Substitutions in a Minibinder for ACP Synthase

The target is ACP synthase: MKALSIRQPWVELILRGRKTIEVRKWNTRFRGRFLLHASKKVDDISFEGIDKDDLVRGAIVGSAILKDVIIYNTKEEFERDYEKHLSKNFPKSPMFGFLLEDVRRFERAIRVKGKLGFFEVSVEGLEGEE

The starting minibinder is: QLQNLSPEQKRQLYKEQLKEILEFVMDDYDDEEIDDIAEDIVNFFLSPDFDDIDEDNAVEEIAEYYFTPKQKRRLRKFRKRLRRLLRKIQKLKQ

Backbone model:
Amino acid sequence: MKALSIRQPWVELILRGRKTIEVRKWNTRFRGRFLLHASKKVDDISFEGIDKDDLVRGAIVGSAILKDVIIYNTKEEFERDYEKHLSKNFPKSPMFGFLLEDVRRFERAIRVKGKLGFFEVSVEGLEGEE
Amino acid sequence: QLQNLSPEQKRQLYKEQLKEILEFVMDDYDDEEIDDIAEDIVNFFLSPDFDDIDEDNAVEEIAEYYFTPKQKRRLRKFRKRLRRLLRKIQKLKQ
């Protein structure tokens, strides 16, 4: 099953439903359910209600559906979706917004080493995690 | 010379060239860690679900994911080599 590694606090914001678009500098043809992996890295940014000391790192924490990819060709296009992606920086054109649906938090985090991009994780160890 | 190599042989060659760069940039990592990271990078750029990425963005994606600020500074000496190598890796998808 595919997983995507995402830095904290961004993956926690996804799990709470506050962030519905994940932003990347690359596109993908993949659509469907994937695992949310919390990377070992925590960005130096603060959000109300999020305590950095409580954030899970280096583990699979849930799942979501990649519904569609939005292409942001301009800063104005990107900023119109700020309430969904929560990112203030538009470093290059284009940027890609991964529209997420049906986000599910797992009861237990599963320690897994993260990889670049979408990576495969064995589902045999995850079959009871819905 | 490269025309005589199979795609799998080219993949292994490019992975070894990538490891050479990573060894200079990430000088505090052991050989197994470097090999794992190199394999992950190659698999990312060869994934059928991944559209080709501009080589400069590809270098930035790797640097953002794997490197500390100190290692990003070391990368400057190898940026052109890494950029060309990632272009070669992406061409293997075709």

All structures and binding effects described here are computed, not measured, and the predictions may be mistaken.

1. The first mutant carries E61D. Binder Glu61, in helix 3, hydrogen bonds to target Trp26 and rests against both Trp26 and Leu116. The substitution is predicted to be harmless, and the starting design remains the template. Asp61, one methylene shorter, only grazes target Lys25, Trp26 and Leu116. New hydrogen bonds, from binder Asp40 to the target's Leu116 backbone and from binder Tyr65 to target Ser5, may compensate.

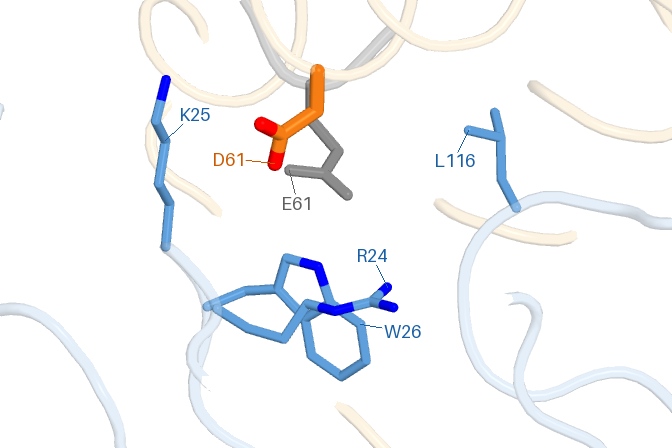
E61D, with the old side chain in gray, the new one in orange, and target Arg24, Lys25, Trp26 and Leu116 in blue. Throughout, dashed lines are the polar contacts of just the one model drawn; the text counts only contacts that most of the models share.

2. D51E lengthens a binder loop residue that forms a salt bridge with target Arg29. The mutant is superior by the score and becomes the template. Glu51 keeps the bridge, lies against target Asn27 and Arg29, and hydrogen bonds to Asn27, including a bond between the backbones. The extra methylene probably lets one acidic residue reach both partners.

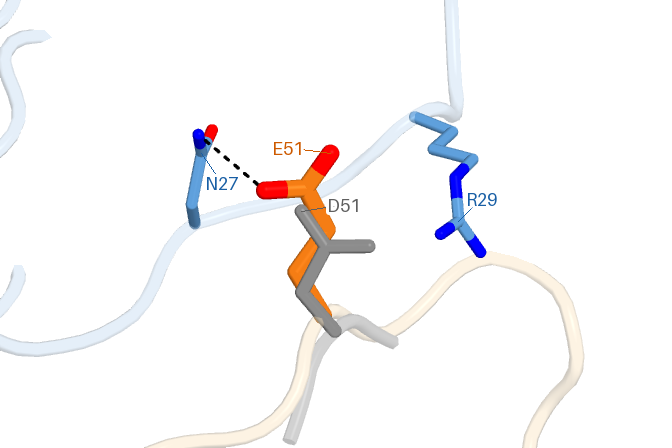
D51E beside target Asn27 and Arg29.

3. I53L+E61D alters two binder residues that touch target Trp26: Ile53 in the loop, and Glu61, which also meets target Leu116. The pair is predicted to be very harmful and is discarded. No reliable binding arrangement emerges from the calculation, so contacts cannot explain the result or divide the blame.

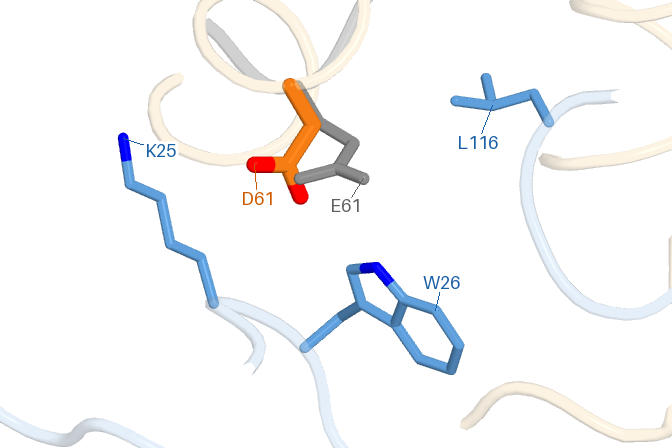
The E61D substitution of I53L+E61D, with target Lys25, Trp26 and Leu116.

4. E61D is now made alone on the template containing Glu51, again shortening the side chain that meets target Trp26 and Leu116. This time the mutant is inferior by the score. Asp61 again scarcely reaches the target, and binder Pro48 and Asp49 also lose their backbone hydrogen bonds with target Arg29. The loop seems less forgiving in this background, a reminder that the effect of a substitution can depend on the sequence around it.

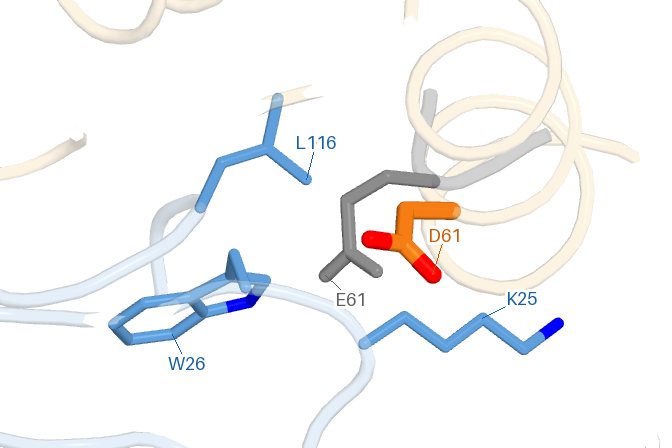
E61D near target Lys25, Trp26 and Leu116.

5. Y65L replaces an aromatic residue in helix 3. Binder Tyr65 lies against target Lys115 and Leu116, hydrogen bonds to the backbone of Gly114 and Lys115, and has a backbone hydrogen bond with target Lys41. The prediction is that the change is harmful. Leu65 retains the packing but none of these hydrogen bonds, and binder Glu51 loses contacts with target Asn27. A smaller, branched side chain may fill this site less well than a flat ring.

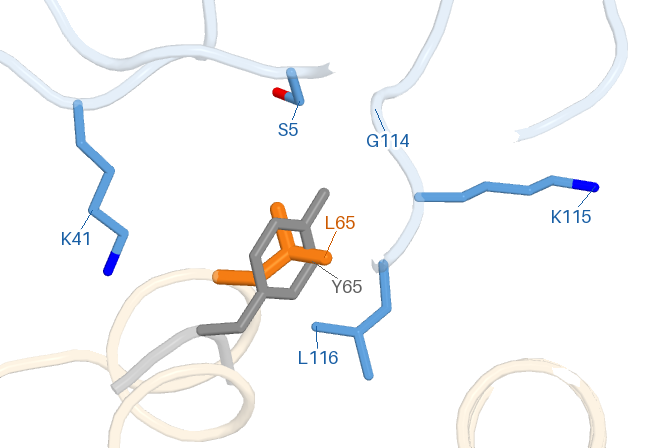
Y65L among target Ser5, Lys41, Gly114, Lys115 and Leu116.

6. Y29L+Y65F changes binder Tyr29, a loop residue with no lasting target contact, and removes the hydroxyl from binder Tyr65, beside target Gly114 and Lys115. By the score this mutant is superior, and both substitutions enter the template. Phe65 packs against target Ser5, Gly114, Lys115 and Leu116 and keeps the backbone bond with Lys41, while binder Leu29 stays out of contact. The ring thus appears to matter more than the hydroxyl, although neither substitution is tested alone and neither can claim the gain.

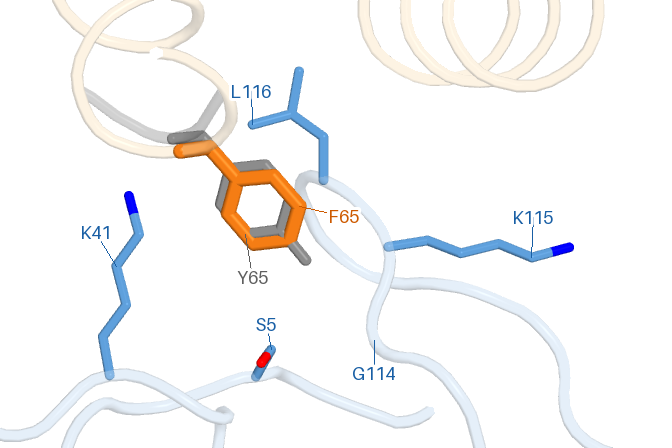
Y65F among target Ser5, Lys41, Gly114, Lys115 and Leu116.

7. The next position in helix 3 receives Y66I. Binder Tyr66 leans on target Leu116. The mutant proves far inferior by the score. Ile66 makes only glancing contact with target Lys41 and Leu116; binder Glu61 also loses its packing on Leu116, though binder Ile41 gains some. A short, beta-branched side chain probably cannot cover the leucine as the ring does.

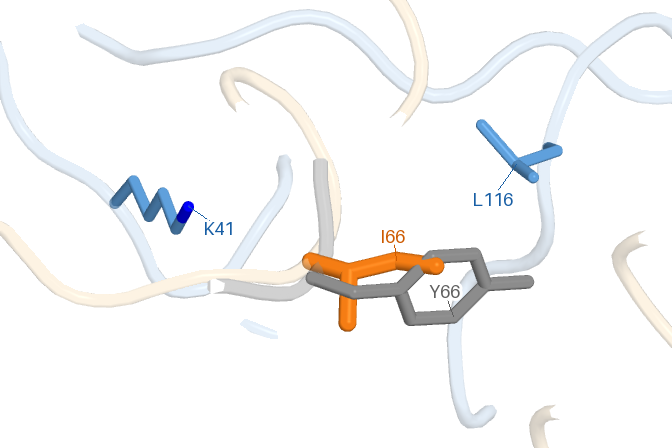
Y66I with target Lys41 and Leu116.

8. E51D restores the original aspartate in the binder loop, where Glu51 engages target Asn27 and Arg29. The reversal is predicted to be harmful, so Glu51 stays. Asp51 keeps only the salt bridge with Arg29, and a recovered hydrogen bond between binder Asn57 and target Lys92 does not make up the difference. Together with mutant 2, this suggests that the advantage of glutamate lies in its reach, since the charge is the same.

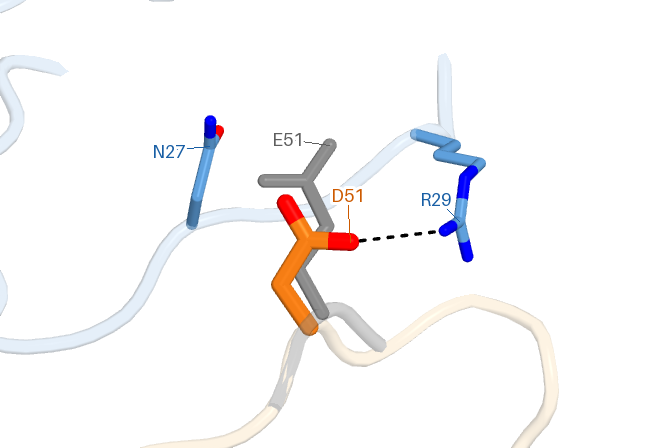
E51D beside target Asn27 and Arg29.

9. D40E+F44Y enlarges two residues of helix 2. Binder Asp40 touches target Lys115, and binder Phe44 sits against target Trp26, Leu116 and Gly117. The score places this mutant far below the template. Glu40 keeps its contact and adds a salt bridge with target Lys113, but Tyr44 no longer packs against Trp26. A hydroxyl may be poorly accommodated among these nonpolar groups, though the effects of the two substitutions cannot be separated.

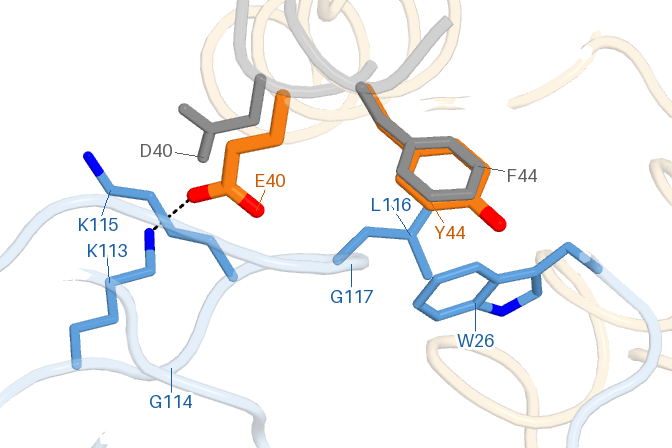
D40E+F44Y with target Trp26 and the stretch from Lys113 to Gly117.

10. D40S+F65W shrinks binder Asp40, next to target Lys115, and enlarges binder Phe65, which contacts target Ser5, Lys41 and Gly114 through Leu116. Together the changes are predicted to be harmful. Ser40 hardly reaches Lys115, and Trp65 loses Gly114 while keeping its other partners. Either the lost packing at position 40 or a poorer fit of the larger ring could be responsible.

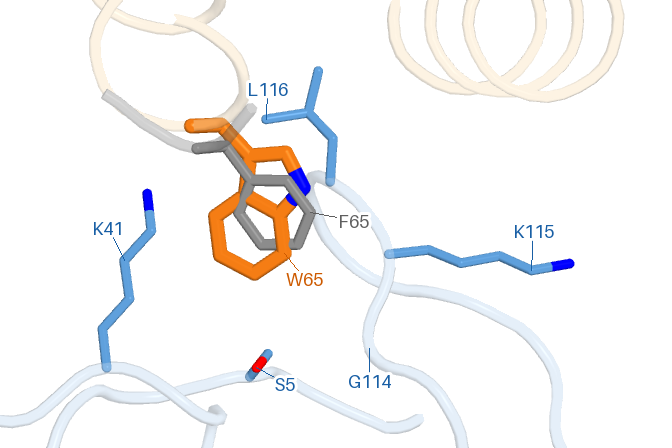
F65W among target Ser5, Lys41, Gly114, Lys115 and Leu116.

11. F50E puts a charge in the binder loop where Phe50 rests on target Trp26. The mutant is about level with the template by the score and is not adopted. Glu50 still lies against Trp26, and it also touches and hydrogen bonds to target Thr28. Meanwhile binder Glu51 loses its salt bridge and packing with target Arg29, so gain and loss may cancel.

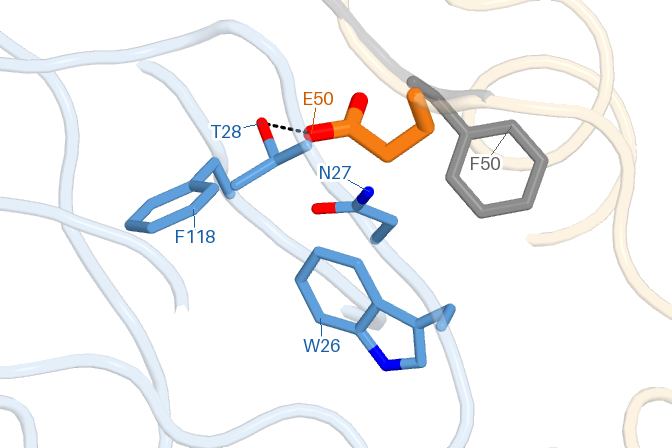
F50E with target Trp26, Asn27, Thr28 and Phe118.

12. D49F removes a charge from the same loop. Binder Asp49 forms a salt bridge with target Lys2, touches Phe30, and makes backbone hydrogen bonds with Thr28 and Arg29. The result is inferior by the score. Phe49 preserves the backbone bonds and packs against target Lys2 and Phe30, but it cannot pair with the lysine's positive charge, which is the likely cost.

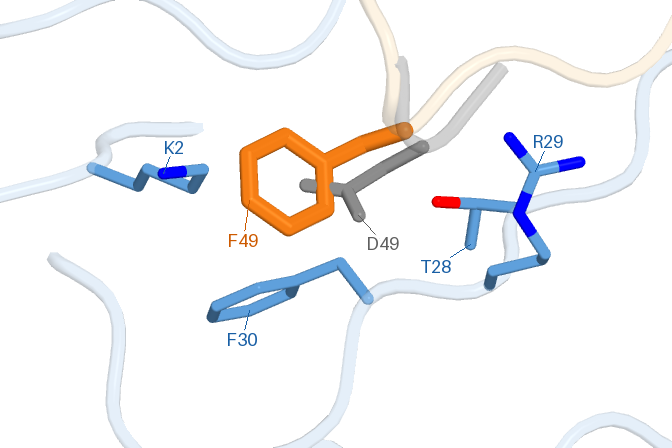
D49F with target Lys2, Thr28, Arg29 and Phe30.

13. I41V trims one carbon from binder Ile41, a helix 2 residue that only brushes target Leu116. The substitution is predicted to be helpful and joins the template. Val41 now packs against Leu116, as does binder Asp40, which also hydrogen bonds to that residue's backbone; binder Glu61 gives up its contact with the leucine. The smaller side chain may let helix 2 settle closer to the target.

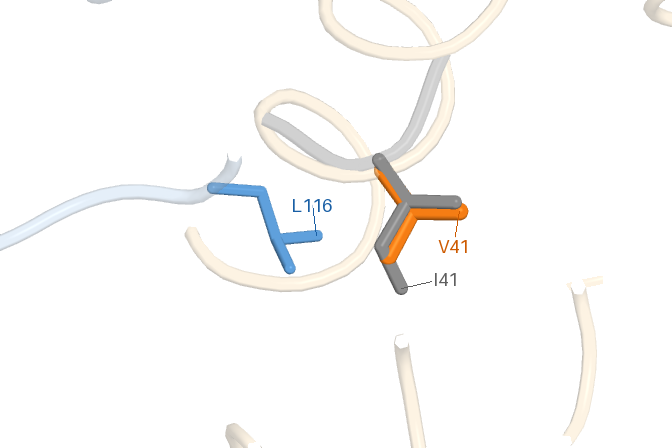
I41V next to target Leu116.

14. I62V makes the same trim in helix 3, where binder Ile62 has no persistent contact with the target. The score is essentially unchanged, and the template is kept. Val62 just reaches target Leu116 and no other contacts change, which suggests that this position lies at the margin of the interface.

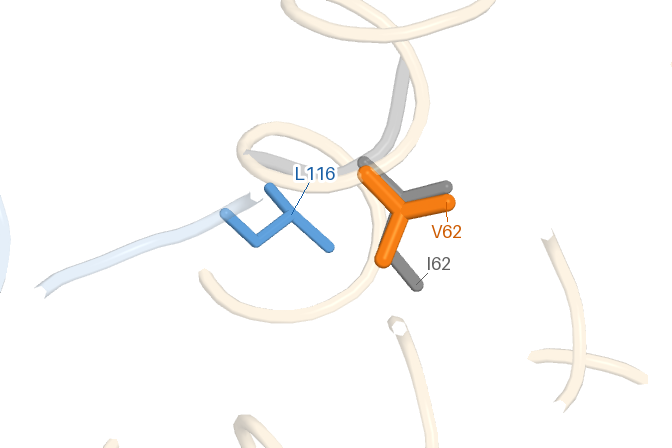
I62V next to target Leu116.

15. D52G removes the side chain of binder Asp52, a loop residue without a regular partner on the target. This is predicted to be harmless, but it is not carried forward. Gly52 skims target Trp26 and Asn27. Binder Glu51 trades a hydrogen bond to target Asn27 for packing against Thr28, and binder Ile53 picks up target Lys25, so the loop appears to adjust at little net cost.

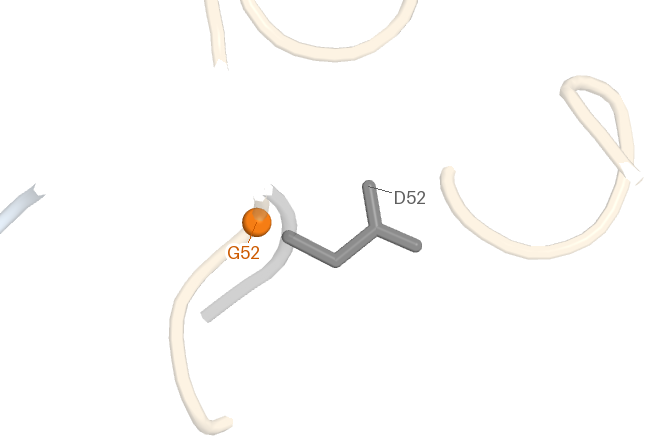
D52G, with no target residue near enough to be drawn.

16. F44L+E61S shrinks a residue in each of helices 2 and 3. Binder Phe44 contacts target Trp26, Leu116 and Gly117, and binder Glu61 touches and hydrogen bonds to Trp26. The double mutant is markedly inferior by the score. Leu44 holds only Leu116, and Ser61 merely grazes target Lys25 and Leu116. The binder loop also loses hydrogen bonds to target Asn27 and Arg29. Withdrawing two partners from Trp26 is a plausible cause, but the share of each substitution is unknown.

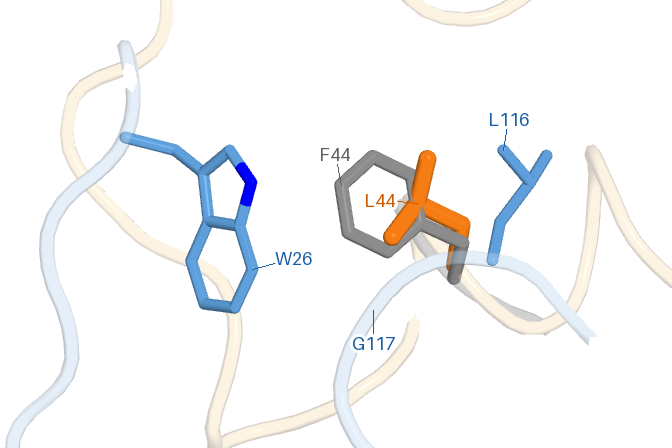
F44L with target Trp26, Leu116 and Gly117.

17. F50L exchanges the ring of binder Phe50, which lies on target Trp26, for an aliphatic side chain. The mutant is neither superior nor inferior by the score, and the template stands. Leu50 keeps the Trp26 contact, as glutamate does in mutant 11, so a ring seems unnecessary here. Binder Asp40 and Val41 lose their contacts with target Leu116, perhaps offset by binder Glu61, which regains Leu116 and forms a salt bridge with target Arg24.

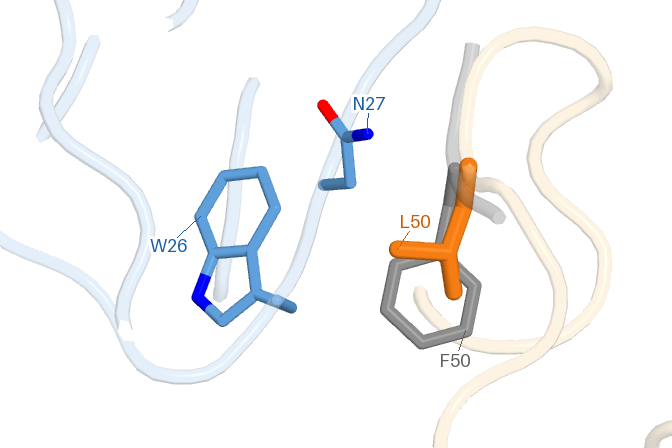
F50L beside target Trp26 and Asn27.

The best design is mutant 13, which carries Y29L+I41V+D51E+Y65F. It is far superior to the starting design by the score, and its interface is predicted with confidence.

Its sequence is: QLQNLSPEQKRQLYKEQLKEILEFVMDDLDDEEIDDIAEDVVNFFLSPDFEDIDEDNAVEEIAEFYFTPKQKRRLRKFRKRLRRLLRKIQKLKQ

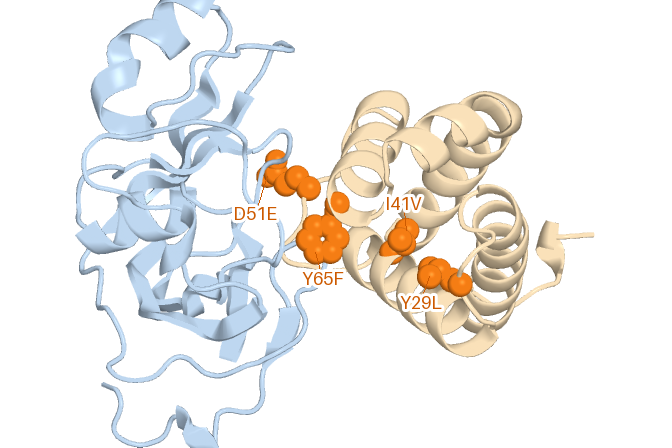
The final complex, with the target in pale blue, the binder in pale orange, and side chains that differ from the start as orange spheres.

The predictions favor a binder that surrounds two hydrophobic target residues, Trp26 and Leu116. Binder Phe44 spans both, Phe50, Ile53 and Glu61 meet Trp26, and Asp40, Val41, Phe65 and Tyr66 gather around Leu116. Aromatic rings are preferred to the aliphatic replacements tried at binder positions 65 and 66, and position 65 appears to need no hydroxyl. Valine is favored over isoleucine at 41, and glutamate is the safer choice at 61.

Along the target's Asn27 to Arg29 segment, the predictions favor an acidic binder loop anchored by backbone hydrogen bonds, with Asp49 paired to target Lys2 and Glu51 long enough to reach target Asn27. Binder positions 50, 52 and 62 tolerate the substitutions tried. The changes to avoid are removing the rings at 65 or 66, removing the charge at 49, and shortening the glutamates at 51 or 61. Paired substitutions that disturb the partners of target Trp26, at binder positions 44, 53 and 61, are among the most harmful in these predictions.